# Shaping an antibody against ribosomal protein uS11

The antibody in this tutorial covers two helices of its target, along with an adjoining loop and the strands beside them. This surface mixes charged side chains, hydrophobic patches and exposed backbone. It belongs to small ribosomal subunit protein uS11 from Candidatus Vidania fulgoroideae.

Target sequence: MYKCELYIISTKNNTIVTFKKFKNVVFCKSAGNLKFKGTKKSTPFAAQKLGEFVYNEIKKQNIKEINIKTKGFGPGREAILRVFSSESINIRKISDITPYPHNGCRPKKKRRV

Starting antibody Fv: VH: EVQLVQSGAEVKKPGASVKVSCKASGYTFTSIFMYWVRQAPGQGLEWIGEIVPVYGTTNFNEKFKSRATLTVDTSTSTAYLELSSLRSEDTAVYYCARYNQDFYWGQGTLVTVSS VL: DIQMTQSPSSLSASVGDRVTITCKASQNISFLLAWFQQKPGKAPKGLIRSYKTLQSGVPSRFSGSGSGTDFTLTISSLQPEDFATYYCQQYFTGTLTFGQGTKVEIK

Modelled complex:
Amino acid sequence: MYKCELYIISTKNNTIVTFKKFKNVVFCKSAGNLKFKGTKKSTPFAAQKLGEFVYNEIKKQNIKEINIKTKGFGPGREAILRVFSSESINIRKISDITPYPHNGCRPKKKRRV
Amino acid sequence: EVQLVQSGAEVKKPGASVKVSCKASGYTFTSIFMYWVRQAPGQGLEWIGEIVPVYGTTNFNEKFKSRATLTVDTSTSTAYLELSSLRSEDTAVYYCARYNQDFYWGQGTLVTVSS
Amino acid sequence: DIQMTQSPSSLSASVGDRVTITCKASQNISFLLAWFQQKPGKAPKGLIRSYKTLQSGVPSRFSGSGSGTDFTLTISSLQPEDFATYYCQQYFTGTLTFGQGTKVEIK
């Protein structure tokens, strides 16, 4: 059984999806690759169309189960997840891999204006 | 075997709040969305909102946004809908539903709002 | 909001009849359309996801078809257990919305 992972990187400007089987990248696609431009690249609609494309490519691979990893907080994150939510591919788990700042000792750094 | 088991029927007065629970089993609770839908007597289905358990993020039908709260408790695999400032028009059966591969619905919770 | 319009609102049919229910979306919703069956006093039951994919345990007499905005649920040979109300529902980006429902009654 191959470990199949879908990586969703969502920023305020764009959404990028990478699909891997084990360590091997099978494809990487973005809203820009689908010819969405400017602010339209960051819309839920653009992410929806990207999700549809990605789903169809994964379906061609006859894959029945995936793990999803997400990075970032752009609007594309949930839009793509919605495409996969009712499809025949089983989502085993979803993990948030967004890096967060680490503060061991936390000095108060507030700026007053 | 996916199961969604909801809390029992409730009777409320106008202006009160109600909290409906939905306990999930048979799948990884944090893997996908949980939806809330209601059905007034003799009426169709109306979407209330959704929550993504892994993030705690929500999205609401604008009609309910000011009065509805969706939460989850991942340690008990339970989702909650709280609806405040109840009106008689909020009398309905309230459902939780999970959409992953197949669609599963809870058994429904009747909430009656009467003065 | 995406509006979902079902037709007819009700119909009468006999066992063995072919039944067709339509659902129109106010904008393109791609393949993200579901059909549900609901019997009185019961929760809805999923029939079809992704406009044409039968859910587990759903008899093959049910089928879905359509494109982008126009969708159809067909029951090829109506059975006694099929008398119910049927709803379409879009789950495209944005708010989720249901059709008004179609009641299928015995003639």

Every structure and outcome here comes from computation, not measurement. HC and LC mark the antibody's heavy and light chains, each numbered sequentially, and residues without a chain label belong to the target. Each mutant is compared with the parent sequence, meaning the best design so far.

## Around the rim of the interface

The predicted affinity of the HC tyrosine 55 to arginine mutant comes out behind that of the parent sequence. In CDR-H2, the tyrosine hydrogen-bonds to Thr70 and rests against Thr70, Arg77 and Asp96. The mutant cannot be placed reliably, but a positive charge beside Arg77 is a plausible liability.

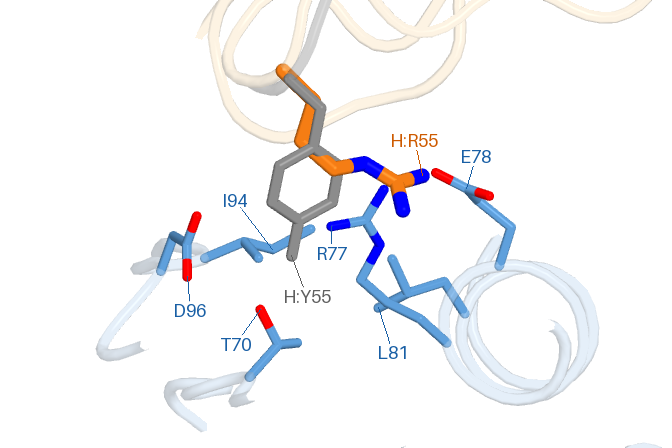
HC tyrosine 55 to arginine, overlaid on the parent pose, with the old side chain gray, the new one orange, and target residues including Thr70, Arg77 and Asp96 blue. The close-ups each come from a single predicted structure, whose polar contacts are dashed; only those that persist from model to model count as bonds in the text.

Consider LC threonine 93 to asparagine. Relative to the parent sequence, modelled affinity is lowered. The threonine, in CDR-L3, lies against Pro44. No dependable structure emerges for the mutant, though a polar amide may suit the proline ring less well than threonine's methyl group does.

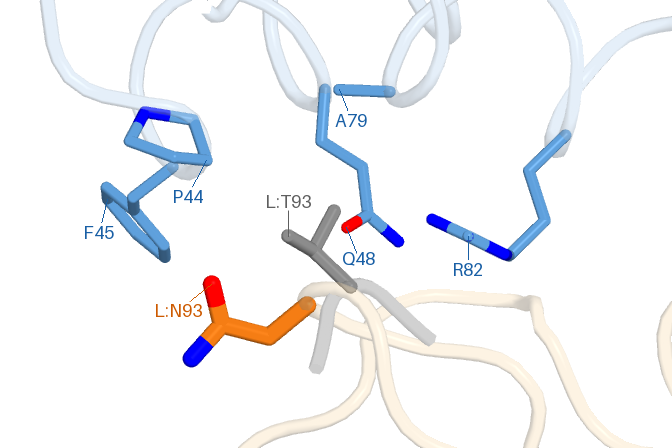
LC threonine 93 to asparagine, near Pro44, Phe45 and Gln48.

For HC glutamine 101 to tyrosine, the computed verdict is detrimental. This CDR-H3 glutamine pairs its backbone with that of Ser85, bonds to the Ser88 backbone and touches Asn90. The new arrangement is uncertain, but a rigid ring may fit this target loop poorly.

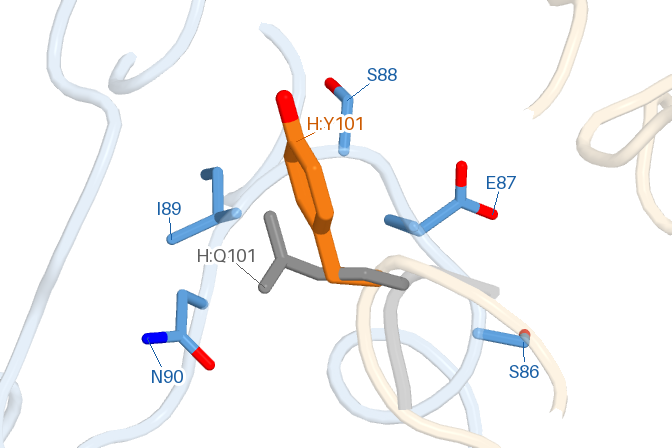
HC glutamine 101 to tyrosine, beside the target stretch from Ser86 to Asn90.

## The charged helix and its neighbors

With HC serine 31 to asparagine and HC glutamate 50 to tyrosine, the antibody is predicted to perform better than the parent sequence. In CDR-H1, the serine only grazes the target, whereas asparagine hydrogen-bonds to the backbones of Ile91 and Arg92 and contacts Ile91 and Ile94. In CDR-H2, tyrosine replaces a salt bridge to Arg82 with a hydrogen bond. Either substitution could supply the gain, and both are carried forward.

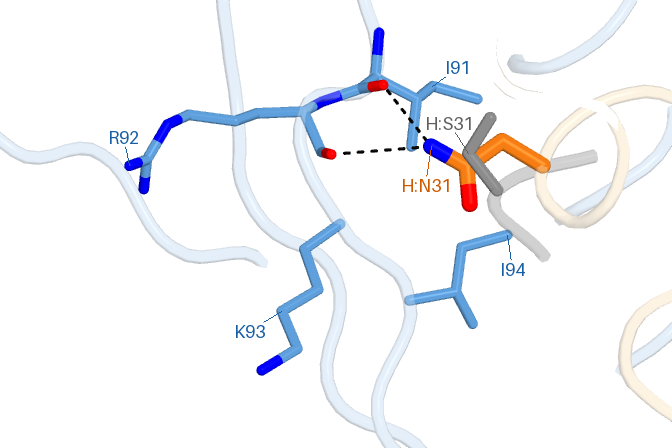
HC serine 31 to asparagine, with Ile91, Arg92 and Ile94.

HC threonine 57 to aspartate is expected to weaken binding greatly. The CDR-H2 threonine hydrogen-bonds to Glu78. Aspartate would confront that acid with another negative charge, a likely penalty, although there is no trustworthy pose to confirm it.

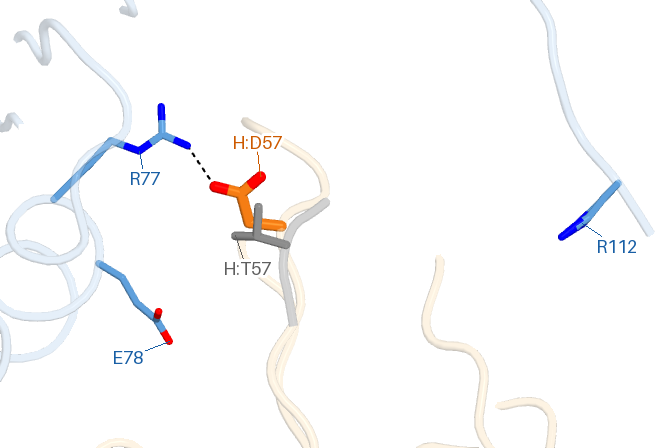
HC threonine 57 to aspartate, near Arg77, Glu78 and Arg112.

Pairing HC tyrosine 50 to arginine with LC serine 30 to alanine puts predicted affinity far behind the parent sequence. The tyrosine bonds to Arg82, and the CDR-L1 serine to Glu52. With the mutant's placement unresolved, repulsion from Arg82 and loss of the serine hydroxyl are both possible causes.

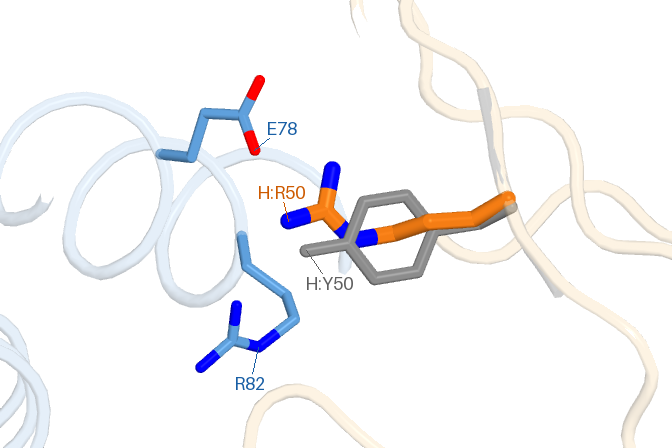
HC tyrosine 50 to arginine, overlaid on the parent pose beside Glu78 and Arg82.

Take HC phenylalanine 33 to tyrosine together with LC serine 30 to arginine. Computed affinity is sharply lowered. The CDR-H1 phenylalanine sits against Leu81 and Arg82, where an added hydroxyl might not fit. Arginine complements Glu52 in charge but may be too long to replace serine there. No reliable complex is available to weigh these ideas.

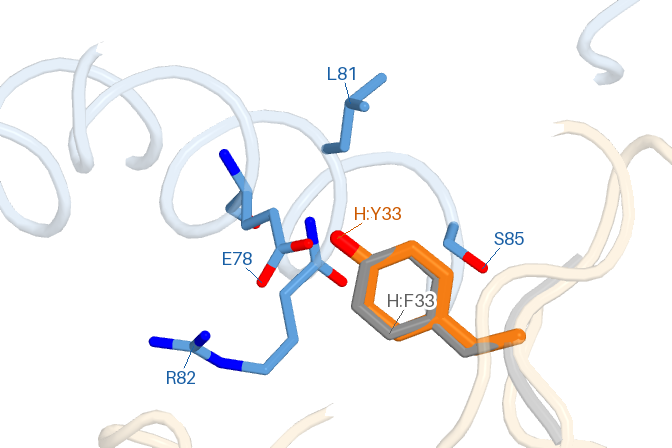
HC phenylalanine 33 to tyrosine, overlaid on the parent pose with Glu78, Leu81, Arg82 and Ser85.

## Where helix meets strand

HC tyrosine 55 to leucine is judged inconsequential for predicted binding. Leucine gives up the Thr70 hydrogen bond and only brushes Arg77 and Leu81. Elsewhere, HC Tyr50 gains contact with Arg82 while HC Asn31 loses Ile94. The tie suggests that the Thr70 bond is dispensable, and the parent sequence stays.

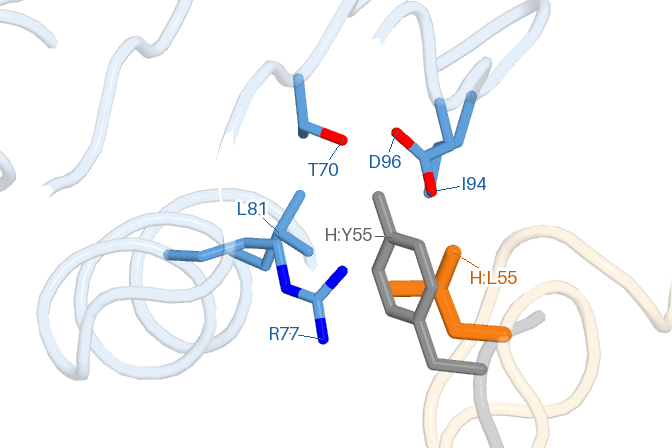
HC tyrosine 55 to leucine, among Thr70, Arg77 and Leu81.

The form carrying HC tyrosine 55 to isoleucine and LC phenylalanine 92 to leucine performs far worse than the parent sequence in the model. In the parent, the CDR-L3 phenylalanine spreads across Phe45, Gln48, Lys49 and Glu52. Leucine may cover that helix less well, or isoleucine's branching near the backbone may disturb CDR-H2. The mutant's geometry is too uncertain to say.

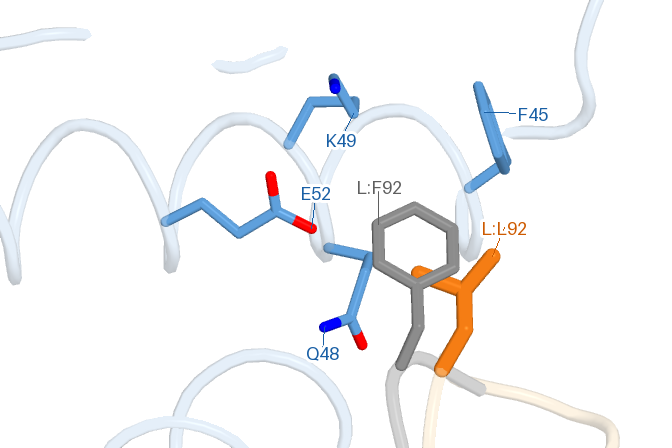
LC phenylalanine 92 to leucine, overlaid on the parent pose against Phe45, Gln48, Lys49 and Glu52.

HC tyrosine 55 to arginine, now with LC phenylalanine 31 to tyrosine, is expected to weaken binding severely. The parent's HC ring touches Arg77, Leu81 and Asp96, while its LC ring touches the target's Tyr55 and Glu87. The new contacts are unknown. Arginine is the natural suspect, since it is also unfavorable alone.

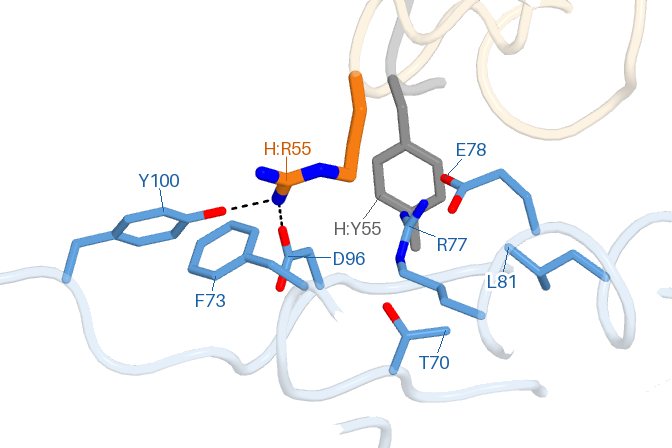
HC tyrosine 55 to arginine, with Thr70, Arg77, Leu81 and Asp96.

The modelled affinity of the HC tyrosine 55 to phenylalanine mutant comes out ahead. Without its hydroxyl, the ring loses Thr70 and Asp96, keeps Arg77 and Leu81, and reaches Ile94. Read alongside the leucine tie, this suggests that a broad nonpolar face matters more here than a hydrogen bond. The substitution joins the parent sequence.

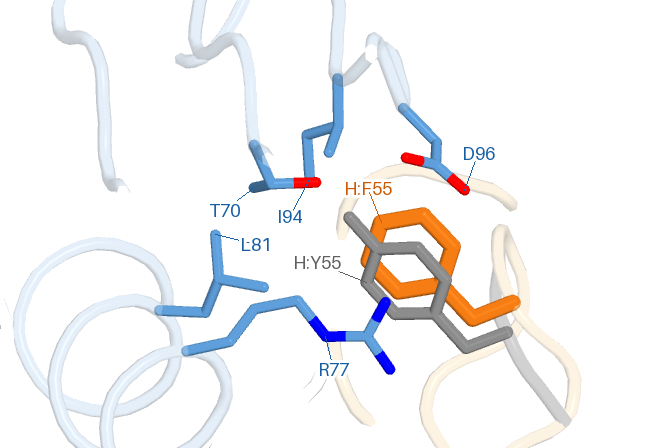
HC tyrosine 55 to phenylalanine, near Arg77, Leu81 and Ile94.

## The helix end and the following loop

Consider HC isoleucine 32 to aspartate. Predicted affinity falls steeply. This CDR-H1 isoleucine makes only glancing contact with Ser85, and the mutant has no settled pose, so contacts do not explain the drop. The isoleucine may help support its own loop.

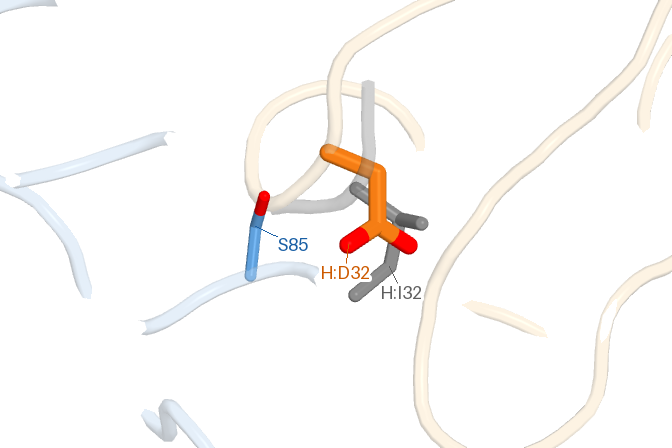
HC isoleucine 32 to aspartate, beside Ser85.

For HC asparagine 100 to leucine plus HC glutamine 101 to asparagine, the computed verdict is neutral. Leucine still touches Ser85 but forfeits hydrogen bonds to the Ser85 and Glu87 backbones. HC Asn101 bonds to the backbones of Ser85, Glu87 and Ile89 in place of Ser88, while HC Asn31 loses its bonds to Ile91 and Arg92. Gains and losses may cancel, and the pair is not kept.

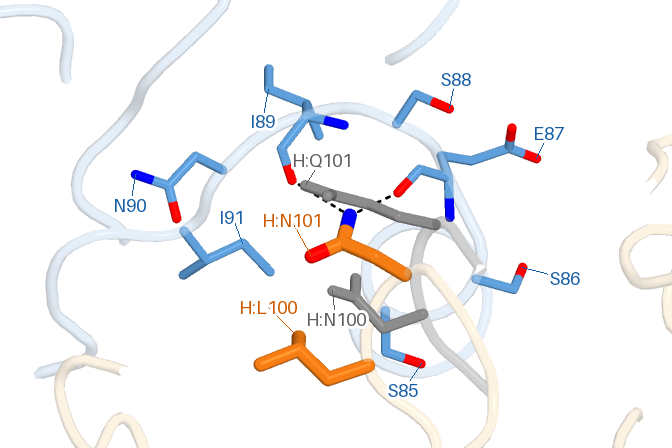
HC asparagine 100 to leucine and HC glutamine 101 to asparagine, along the target from Ser85 to Ile91.

Combining HC glutamine 101 to asparagine with LC phenylalanine 31 to tyrosine gives a form predicted to perform far better than the parent sequence. The shorter amide stays against Ser88 but loses the bond to its backbone. The CDR-L1 ring keeps Glu52, leaves the target's Tyr55 and hydrogen-bonds to Glu87, which LC Ser50 releases. These modest exchanges do not readily explain so large a gain. Both substitutions are carried forward.

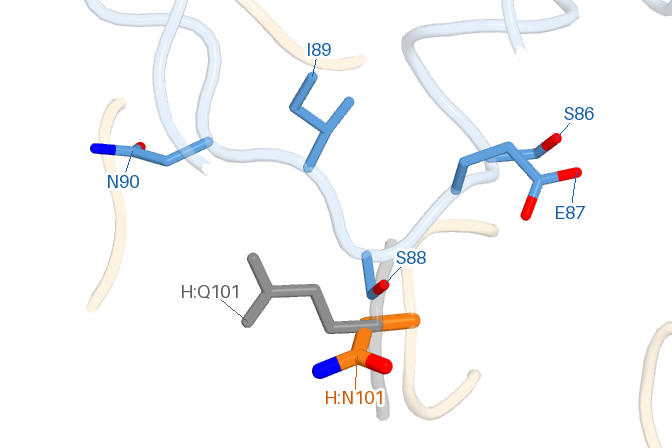
HC glutamine 101 to asparagine, with Glu87, Ser88, Ile89 and Asn90.

## Across the two helices

HC phenylalanine 29 to isoleucine with HC tyrosine 50 to glutamate is expected to weaken binding greatly. Neither residue at HC 29 holds steadily to the target, so any effect there is probably indirect. Glutamate restores the Arg82 salt bridge but sacrifices tyrosine's hydrogen bond and packing with Glu78, and HC Asn31 loses contacts with Ile91 and Ile94. An acid so near Glu78 may cost more than the bridge returns.

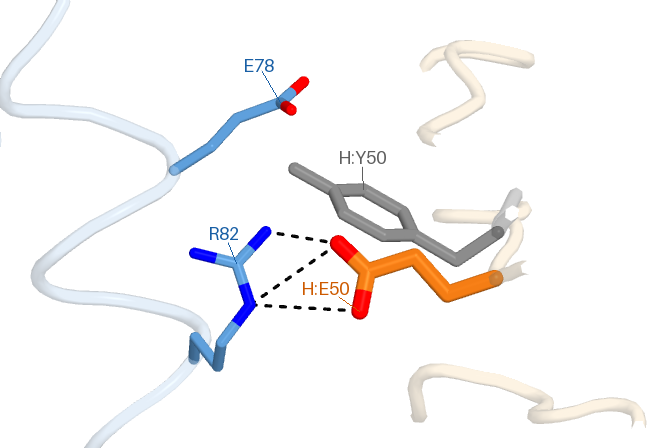
HC tyrosine 50 to glutamate, beside Glu78 and Arg82.

With HC asparagine 100 to leucine and LC threonine 95 to leucine, predicted affinity comes out far behind the parent sequence. HC Leu100 rests on Ser85 and Ile91 but cannot reproduce the amide's bonds to the Ser85 and Glu87 backbones, and HC Phe33 also loses Ser85. These losses may contribute, as might an indirect effect of LC 95, which has no lasting target contact in either form.

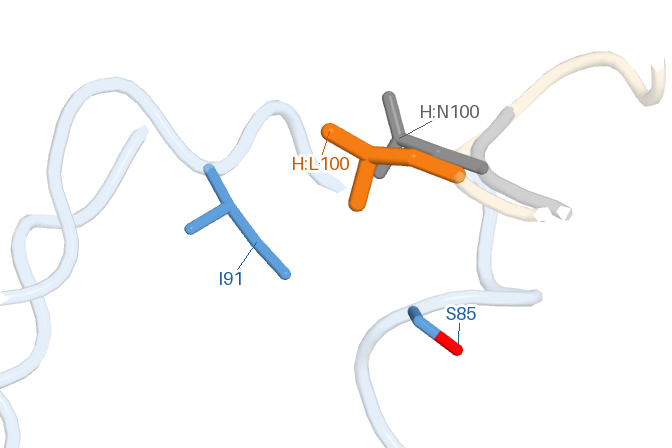
HC asparagine 100 to leucine near Ser85 and Ile91, with the parent overlaid on the mutant's pose.

Take HC phenylalanine 33 to histidine together with LC threonine 93 to methionine. Modelled affinity is raised. Histidine preserves the ring's packing against Leu81, Arg82 and Ser85 while adding hydrogen bonds to Glu78 and Ser85. Where threonine only skims Arg82, the longer, nonpolar methionine settles against Pro44, Phe45 and Gln48. Either could help, and both enter the parent sequence.

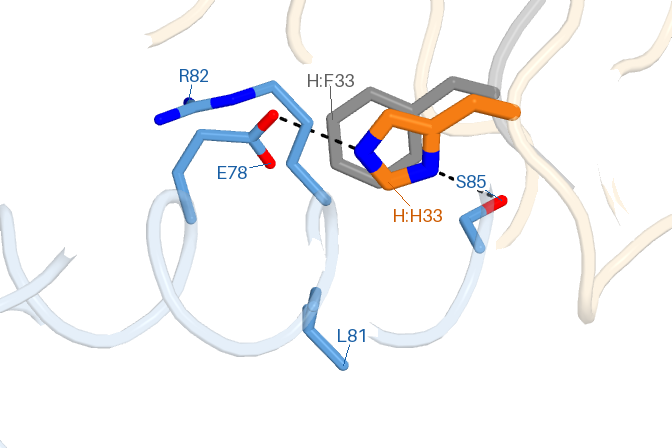
HC phenylalanine 33 to histidine, with Glu78, Leu81, Arg82 and Ser85.

LC tyrosine 31 to serine is computed to be inconsequential. Serine retains neither the Glu52 packing nor the Glu87 hydrogen bond, and HC Tyr99 loses contact with Ser86. Those interactions therefore appear dispensable in this background. The parent sequence keeps its tyrosine.

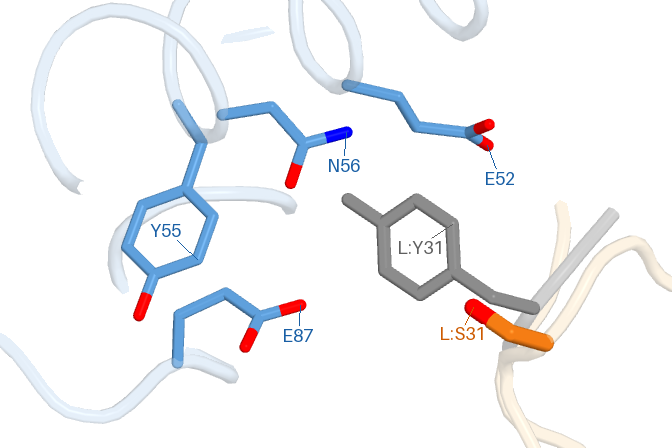
LC tyrosine 31 to serine, near the target's Glu52, Tyr55, Asn56 and Glu87.

## The whole interface

The best design overall, predicted to bind far better than the start, carries HC Asn31, HC His33, HC Tyr50, HC Phe55, HC Asn101, LC Tyr31 and LC Met93.

Final sequence: VH: EVQLVQSGAEVKKPGASVKVSCKASGYTFTNIHMYWVRQAPGQGLEWIGYIVPVFGTTNFNEKFKSRATLTVDTSTSTAYLELSSLRSEDTAVYYCARYNNDFYWGQGTLVTVSS VL: DIQMTQSPSSLSASVGDRVTITCKASQNISYLLAWFQQKPGKAPKGLIRSYKTLQSGVPSRFSGSGSGTDFTLTISSLQPEDFATYYCQQYFMGTLTFGQGTKVEIK

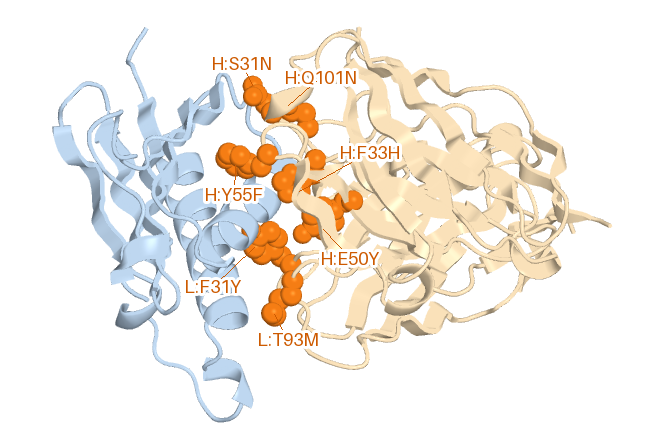
The final complex, with the target pale blue, the antibody pale orange, and side chains that differ from the start as orange spheres.

Along the target's exposed backbone from Phe84 to Arg92, the predictions favor short amides, with asparagine at HC 31, HC 100 and HC 101. Facing Glu78 and Arg82, they favor rings that can hydrogen-bond, as HC His33 and HC Tyr50 do. Nonpolar side chains suit the flanks: HC Phe55 against Leu81 and Ile94, and LC Phe92 and LC Met93 around Phe45. The favored designs also retain small hydroxyl groups at HC 57 and LC 30, while LC 31 is tolerant. Among the adopted substitutions, only HC Phe55 shows its benefit alone, and the others are supported as pairs.

The predictions argue against tyrosine at HC 101, asparagine at LC 93 and, most consistently, added charge. Arginine at HC 55 and aspartate at HC 32 or HC 57 each fare poorly alone, as do pairs that put a charge at HC 50 or LC 30. Charged as this surface is, the models favor meeting it with neutral hydrogen-bonding groups and well-fitted nonpolar ones.